The target is a bacterial DUF2283 domain-containing protein: MIELEQQELRLSTGNIARYEYDRNGDMLEIFFRDAETTCAVELTESIVLRFDWETNEPLSLSFLSFSNLQKPAEYGEPFFELFAGEWPEEVQEKIWAMLRKQPLNEFLKLNSYVPAHTYRAIPMTSIKHTPELLRAA

The starting design was an 89-residue minibinder: MKRLIFLNVTPTEALRRLKEILEKNPEYYEKVLRMAAAFLNPPERRAAYLLLRQVKDSRDPEEGQRAVLDFIDEALEEEERSEVNLQRR

Backbone model:
Amino acid sequence: MIELEQQELRLSTGNIARYEYDRNGDMLEIFFRDAETTCAVELTESIVLRFDWETNEPLSLSFLSFSNLQKPAEYGEPFFELFAGEWPEEVQEKIWAMLRKQPLNEFLKLNSYVPAHTYRAIPMTSIKHTPELLRAA
Amino acid sequence: MKRLIFLNVTPTEALRRLKEILEKNPEYYEKVLRMAAAFLNPPERRAAYLLLRQVKDSRDPEEGQRAVLDFIDEALEEEERSEVNLQRR
Repeated sequence: MIELEQQELRLSTGNIARYEYDRNGDMLEIFFRDAETTCAVELTESIVLRFDWETNEPLSLSFLSFSNLQKPAEYGEPFFELFAGEWPEEVQEKIWAMLRKQPLNEFLKLNSYVPAHTYRAIPMTSIKHTPELLRAA
Repeated sequence: MKRLIFLNVTPTEALRRLKEILEKNPEYYEKVLRMAAAFLNPPERRAAYLLLRQVKDSRDPEEGQRAVLDFIDEALEEEERSEVNLQRR
């Protein structure tokens, strides 16, 4: 049996999210709404977003290797590339819109990186360090 | 393999596509299982995470592939059984 740590998280809007953390497997899920999954995307190799296409509403975030995602990078806060390139622009825009607002922006930071000698910003994300997530870690 | 994306699919459709991906790419058994879990109800989702912990150490991709394919087949059978029961109501 998997030992799960379960807790309710109060968002800044007053809405309630729930998390389930498998400490032995280092896997975290944060649930925002209980509904059947019709859309799921790997935002990064370690982060899966479940959402509803029609309403633009996130259903959950799932994190694999959660403690590793929180470790500092060599040059400060760790960032992970979003989308990995080849999704249609419409899909990227829709997901980007969800990431910019609650509930996702309670848990994920957005940033950009412009590689040397280029003019193209690469969208990036990292995990926000909130009191609620510190308890899960 | 590129990052997985599933848009406007049923759980059954997602599981079938994931099965096909894994059949052609044995080395993707962890990636496929992780995404399959996203389409499962909580009891089956927890079973998927338990299996993920068990196959994480597989040295042989085909061993992991077989374990995950068996799991997906069982999940598809459960979805098919549930659909029949709903139609009878």

The binder's N-terminal strand paired with target residues T38 to E42 and reached toward W53, W87 and V91. Its second helix lay against E42, R50 and L64, and its third crossed M27 and the acidic E20, D22 and E29. All structures and outcomes here are computed, with no assay behind them.

## Step 1: R3M+L50M

In the starting design, R3 lay against target E42 to T44 and hydrogen-bonded to the backbone of L43 and E81. Binder L50 touched target I2. The pair was predicted to be harmful. M3 shifted toward target F83 and E86, M50 lost I2, and binder L4 lost its backbone bond to E42. Looser contact at either site may explain the decline.

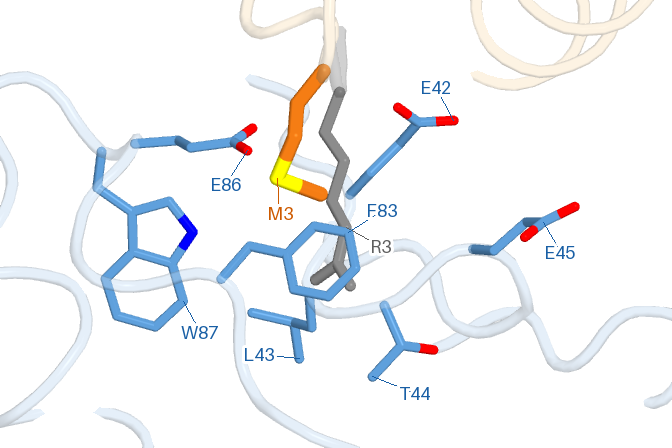
R3M near target E42, F83 and E86, with the old side chain gray, the new one orange and target residues blue. Throughout, dashed lines are the polar contacts of just the one model drawn; the discussion ignores those that don't recur across predictions.

## Step 2: K31R+R34N

On the binder's second helix, K31 and R34 both formed salt bridges with target E42, and R34 also touched L64. Changing both was predicted to be tolerated, without improving on the start. R31 kept its bridge and reached target E45, while N34 retained only L64. One positive charge facing E42 seemed sufficient.

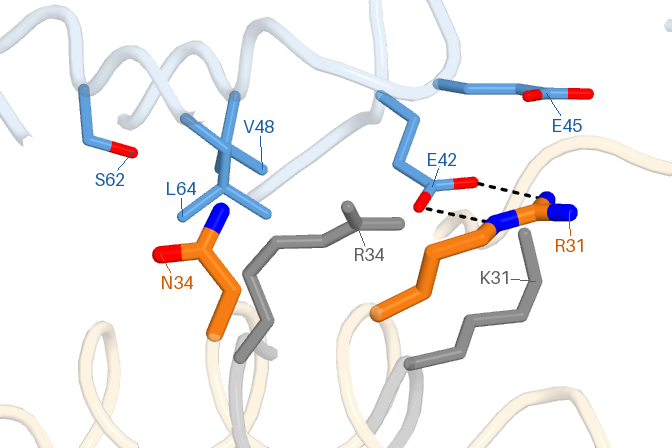
R34N and K31R with target E42, E45 and L64.

## Step 3: K2R+K31Y+M35W+R45Q

Binder K2 grazed target E42, K31 paired with its charge, M35 rested on A40 to E42, and R45 bridged to E29. The prediction for this set was severely damaging. No reliable binding arrangement emerged, leaving no contacts to interpret. Removing the charge at 31 or crowding the target strand with tryptophan could be responsible.

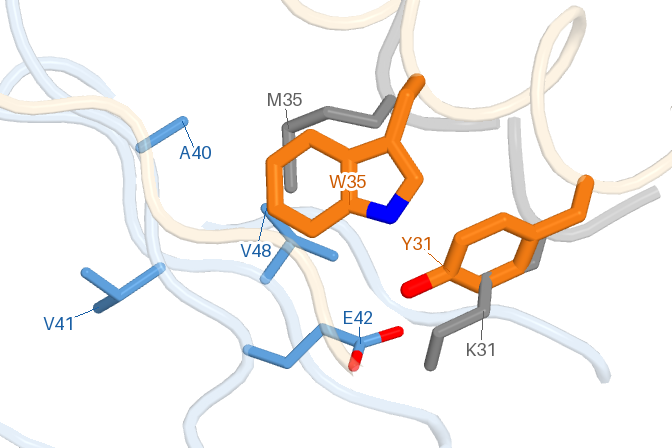
M35W and K31Y beside target A40, V41 and E42.

## Step 4: I5N+R45E

The binder's I5 sat against target V41 and W87, while R45 lay between the attractive E29 and the repulsive R50. These mutations were predicted to be harmless, and the starting design stayed ahead by default. N5 kept V41 and hydrogen-bonded to the target's E42 backbone. That may have offset both the L4 backbone bond the binder lost and its new negative charge near E29.

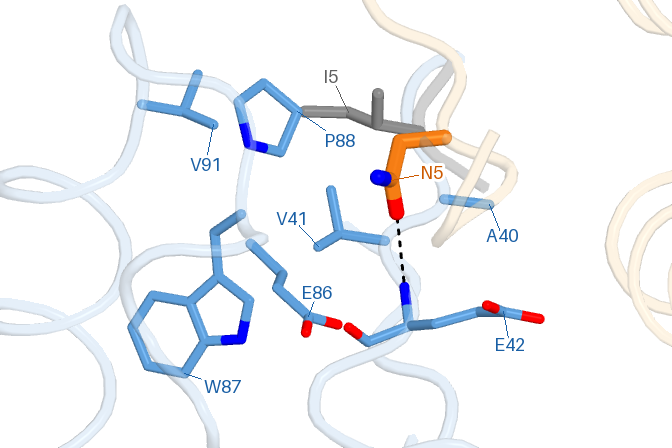
I5N among target V41, E42, W87 and P88.

## Step 5: K31E+R34F

This step replaced both binder residues that formed salt bridges with target E42. It was predicted to be very harmful. F34 found target S46, V48 and L64, but E31 put one carboxylate beside another. Trading two attractions for a repulsion probably cost more than the ring could repay.

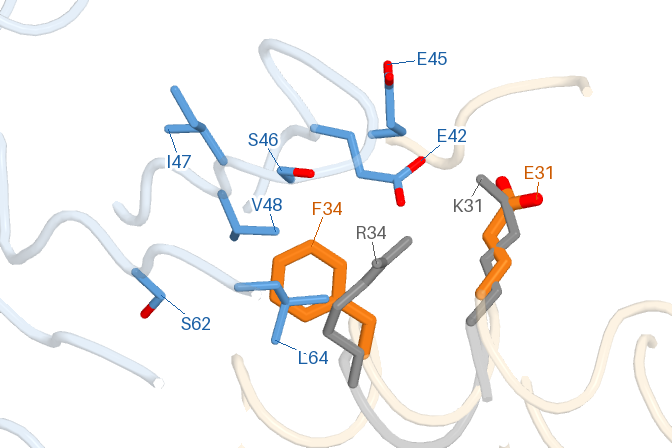
R34F and K31E with target E42, V48 and L64.

## Step 6: K31R+L52F

Binder K31 bridged to target E42, and L52, on the third helix, only brushed M27 and L64. The combination was predicted to be advantageous and became the best design so far. R31 paired with both E42 and E45 on the target, and F52 settled against M27 and L64. Since K31R brought no gain alongside R34N in step 2, the larger ring covering this hydrophobic patch plausibly contributed, though neither mutation was tried alone.

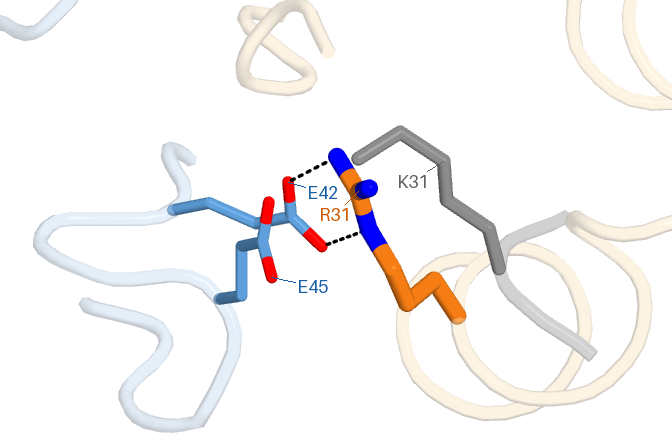
K31R facing target E42 and E45.

## Step 7: L4R+P11E+A38T+R46Y

In the new best design, binder L4 lay against target E42 and bonded to its backbone. P11 skimmed target E36, A38 touched T37 and R50, and R46 touched I2. Together the four mutations were predicted to be damaging. R4 took over contacts that R3 had held, and I5 inherited the E42 backbone bond. Binder T38 and Y46 both made hydrogen bonds, so the slipped strand is a plausible, though unproven, cause.

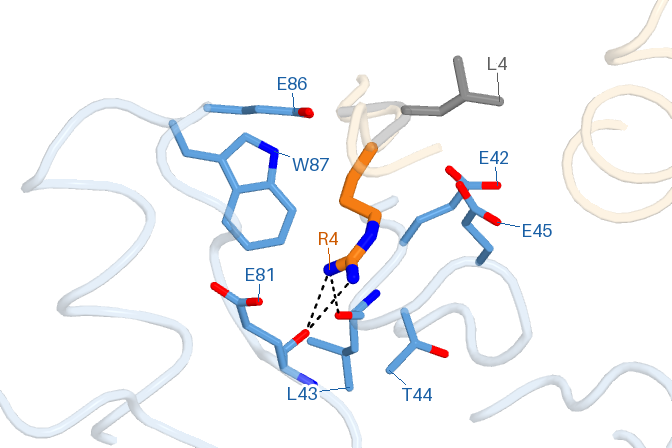
L4R near target E42, L43, T44 and W87.

## Step 8: M1L+L4H

The binder's M1 scarcely met target E45, whereas L4 held its strand against E42. Here the prediction was strongly harmful. The binder shifted, L1 made no stable contact, and H4 only grazed target A40 to E42. Because M1 had contributed so little, lost pairing at position 4 seems the likelier explanation.

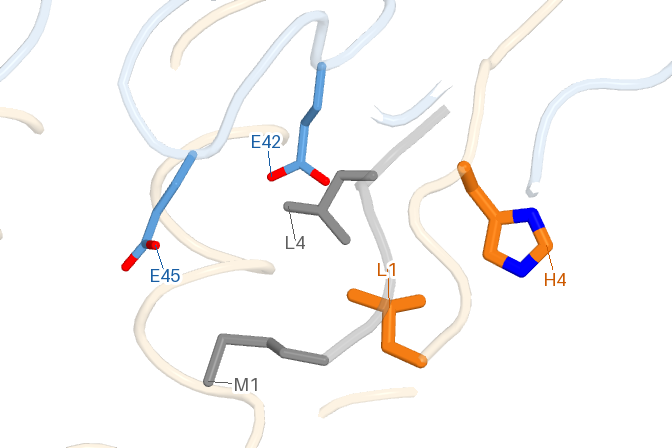
L4H and M1L near target E42 and E45.

## Step 9: L4W+R31M+R34F+R45M

Binder L4 paired with target E42, R31 bridged to E42 and E45, R34 touched S62 and L64, and R45 lay on F31. Swapping all four for hydrophobic residues was predicted to be highly damaging. W4 preserved the backbone pairing, F34 met target V48 and L64, and M45 touched E29 and F31. M31, however, could form neither salt bridge, which may have outweighed the added packing.

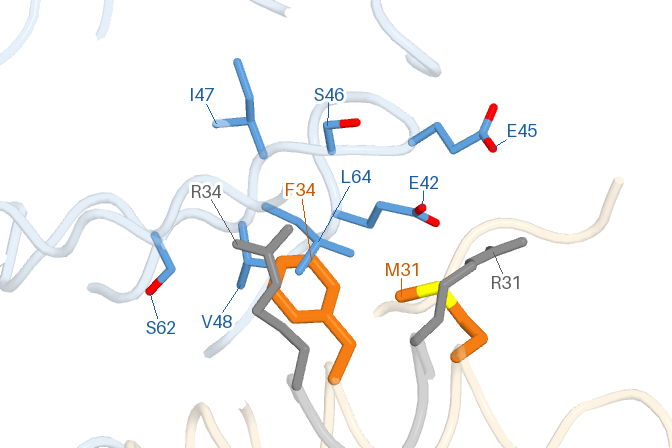
R34F and R31M with target E42, E45, V48 and L64.

## Step 10: L4A+K56Q

Binder L4 sat on target E42, and K56 had only fleeting contact with N24 and G25. This pair was predicted to be harmful. The binder moved: A4 went to target F83, E86 and W87, I5 took over the E42 backbone bond, and Q56 bonded to S65. The slip resembled step 7, suggesting that leucine helped keep the strands aligned.

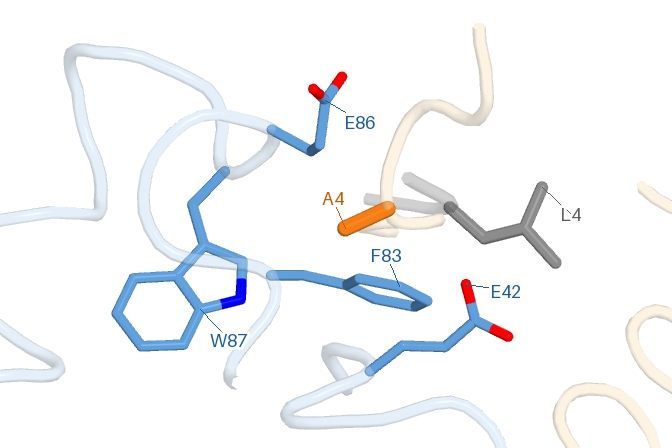
L4A with target E42, F83, E86 and W87, the old binder overlaid on the new pose.

## Step 11: L4E+R31M+R53M+K56Y

Besides L4 at target E42 and the loosely placed K56, this step changed two charged binder contacts: R31 with E42 and E45, and R53 with D22. The result was predicted to be severely damaging. In a shifted arrangement, binder E4 and M31 hardly reached the target, M53 touched only G25, and Y56 had no lasting partner. Strand pairing and salt bridges went together, so the blame cannot be divided.

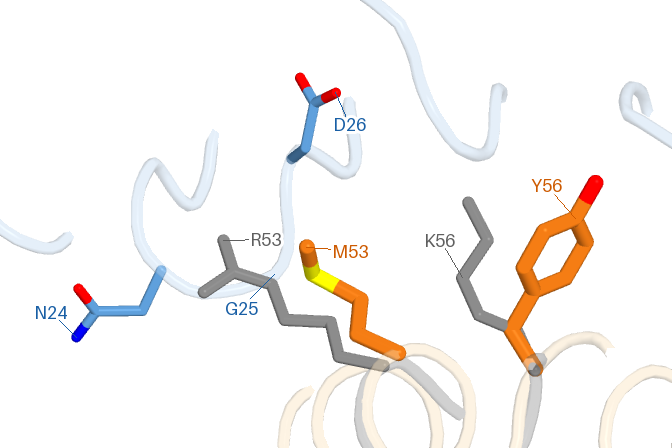
R53M and K56Y near target N24, G25 and D26, the old binder overlaid on the new pose.

## Step 12: R31N+R53M

Here only two binder residues changed: R31, paired with target E42 and E45, and R53, paired with D22. The mutations were predicted to be very harmful. N31 fell almost out of contact, and M53 lay on target G25 and D26. Binder R34 regained its bridge to E42 without rescuing the design, which suggests that this acidic surface needed at least one of the missing arginines.

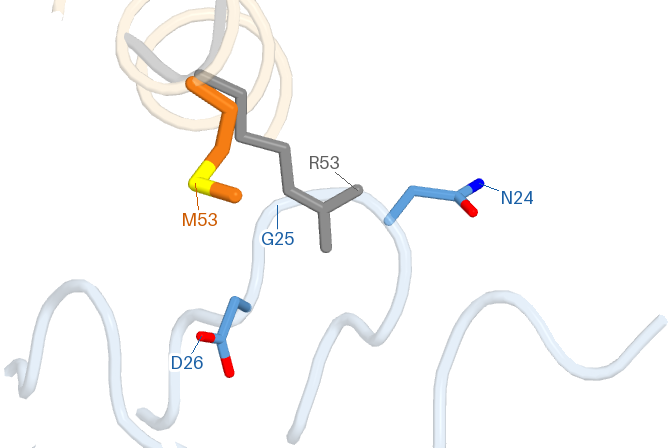
R53M beside target N24, G25 and D26, the old binder overlaid on the new pose.

## Step 13: M1G+R3P+R34L+A38G

Binder M1 was nearly free, and R3 touched target E42, T44 and W87. R34 lay on target S62 and L64, and A38 on R50. This set was predicted to be helpful and was carried forward as the best design so far.

L34 nestled among target M27, V48, S62 and L64, a mostly hydrophobic patch that should suit leucine better than arginine. G38 kept the backbone bond to target T37, perhaps letting the helix sit closer. G1 remained peripheral, while P3 rested on target F83 and E86 without disturbing the pairing at L4. That last point may distinguish it from M3 in step 1, but the four mutations share the credit.

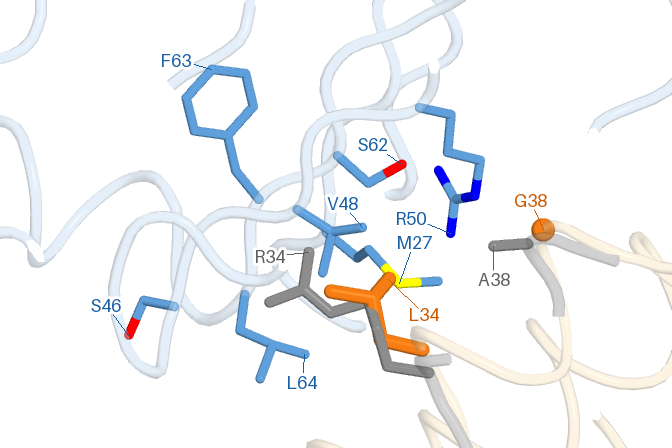
R34L and A38G with target M27, V48, R50 and L64.

## Step 14: P11F+K56R

Both binder residues were at the rim, P11 just reaching target E36 and K56 touching G25. Their replacement was predicted to be harmless, so the step 13 design stood. F11 found no consistent partner, and R56 hydrogen-bonded to the backbone of target N24. Such exposed positions probably had little to offer.

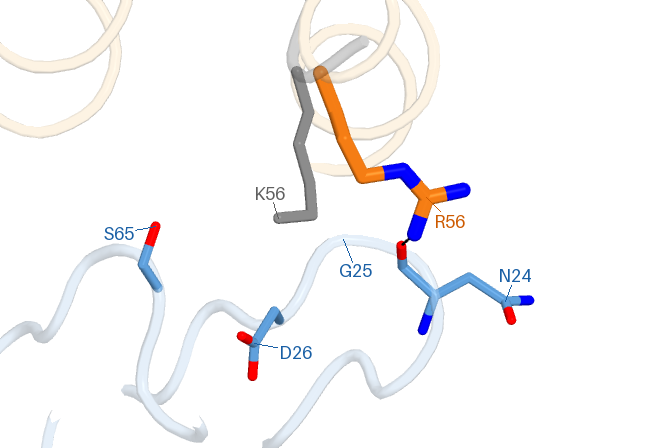
K56R near target N24, G25 and D26.

## Step 15: V9M+R45Q+L50H+F52A

The binder's V9 paired with the backbone of target T38. On the third helix, R45 touched target F31, L50 touched I2, and F52 covered M27 and L64. The four were predicted to be damaging. M9 kept the backbone bond, but Q45 and H50 made only glancing contacts, A52 lost L64, and binder Y49 lost its bond to E29. Thinner packing along this helix is the likely reason.

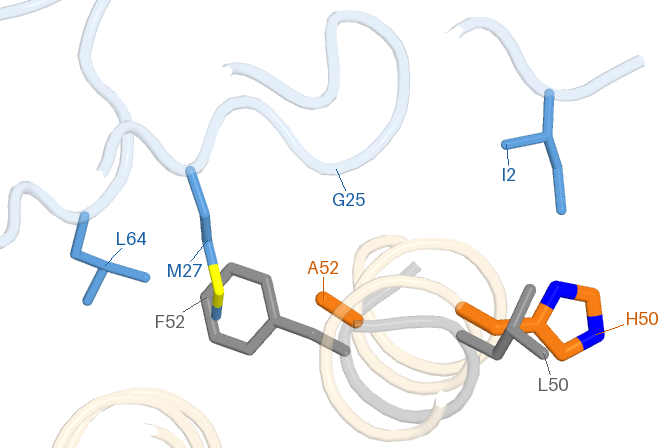
F52A and L50H with target I2, M27 and L64.

## Step 16: G1W+L7T+P11R+R46Y

Binder G1 and P11 were marginal, L7 sat among target C39, W53, E90 and V91, and R46 bridged to E20. A harmful effect was predicted. W1 gained target E42, E45 and F83, R11 found no stable contact, and T7 kept only W53. Y46 traded its salt bridge for packing on target I2 and L4, and binder R31 lost its bridge to E45. Those lost bridges, or a polar threonine in a greasy pocket, could account for it.

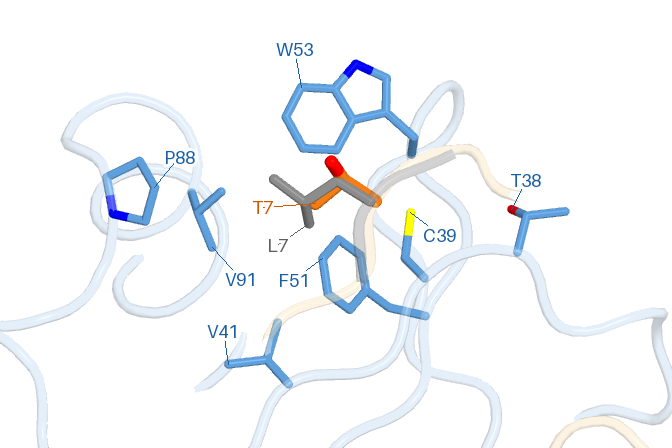
L7T among target C39, W53 and V91.

## Step 17: K2Y+L4I+L7A+F52M

Binder K2 was barely involved, L4 paired with target E42, L7 filled the pocket by W53, and F52 covered M27 and L64. These mutations were predicted to be tolerated, and the best design stayed unchanged. I4 and M52 reproduced the old contacts, probably because each remained hydrophobic and of useful size. A7 touched only target W53, just as T7 had, so reduced packing there is unlikely to explain step 16 by itself.

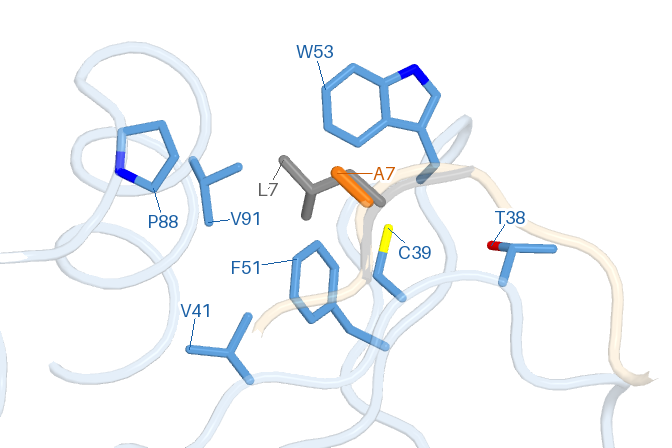
L7A among target C39, W53 and V91.

## What the predictions favor

The best design came from step 13 and carried M1G+R3P+K31R+R34L+A38G+L52F: GKPLIFLNVTPTEALRRLKEILEKNPEYYERVLLMAAGFLNPPERRAAYLLFRQVKDSRDPEEGQRAVLDFIDEALEEEERSEVNLQRR

Its modelled interface was confident and was predicted to be far better than the starting one.

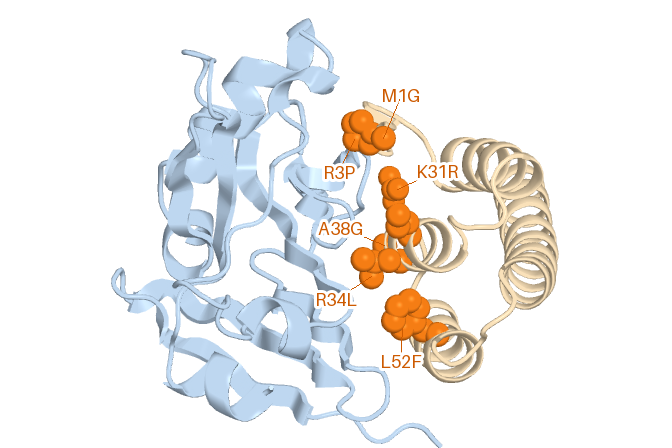
The final complex, with the target pale blue, the binder pale orange and side chains that differ from the start as orange spheres.

The predictions favor a binder strand, positions 4 to 9, paired with target T38 to E42, with leucine or isoleucine at position 4. Designs with arginine, histidine, tryptophan, alanine or glutamate there all did worse, though each carried other mutations too.

They also favor positive charge facing the target's acidic residues, most consistently at binder position 31 opposite E42 and E45. Every design without lysine or arginine there was predicted to be far worse. R53 opposite target D22 and R46 near E20 look worth keeping, although neither was tested alone.

The target patch of M27, V48 and L64 appears to want hydrophobic cover, with leucine at binder position 34 and phenylalanine or methionine at 52. The best design also kept L50 against target I2 and Y49 bonded to E20 and E29, and gained a proline at 3 and a glycine at 38. Binder positions 2, 11 and 56 look permissive. The changes to avoid, by these predictions, are those that push the strand out of alignment, remove the charge at 31 or thin out the third helix's packing.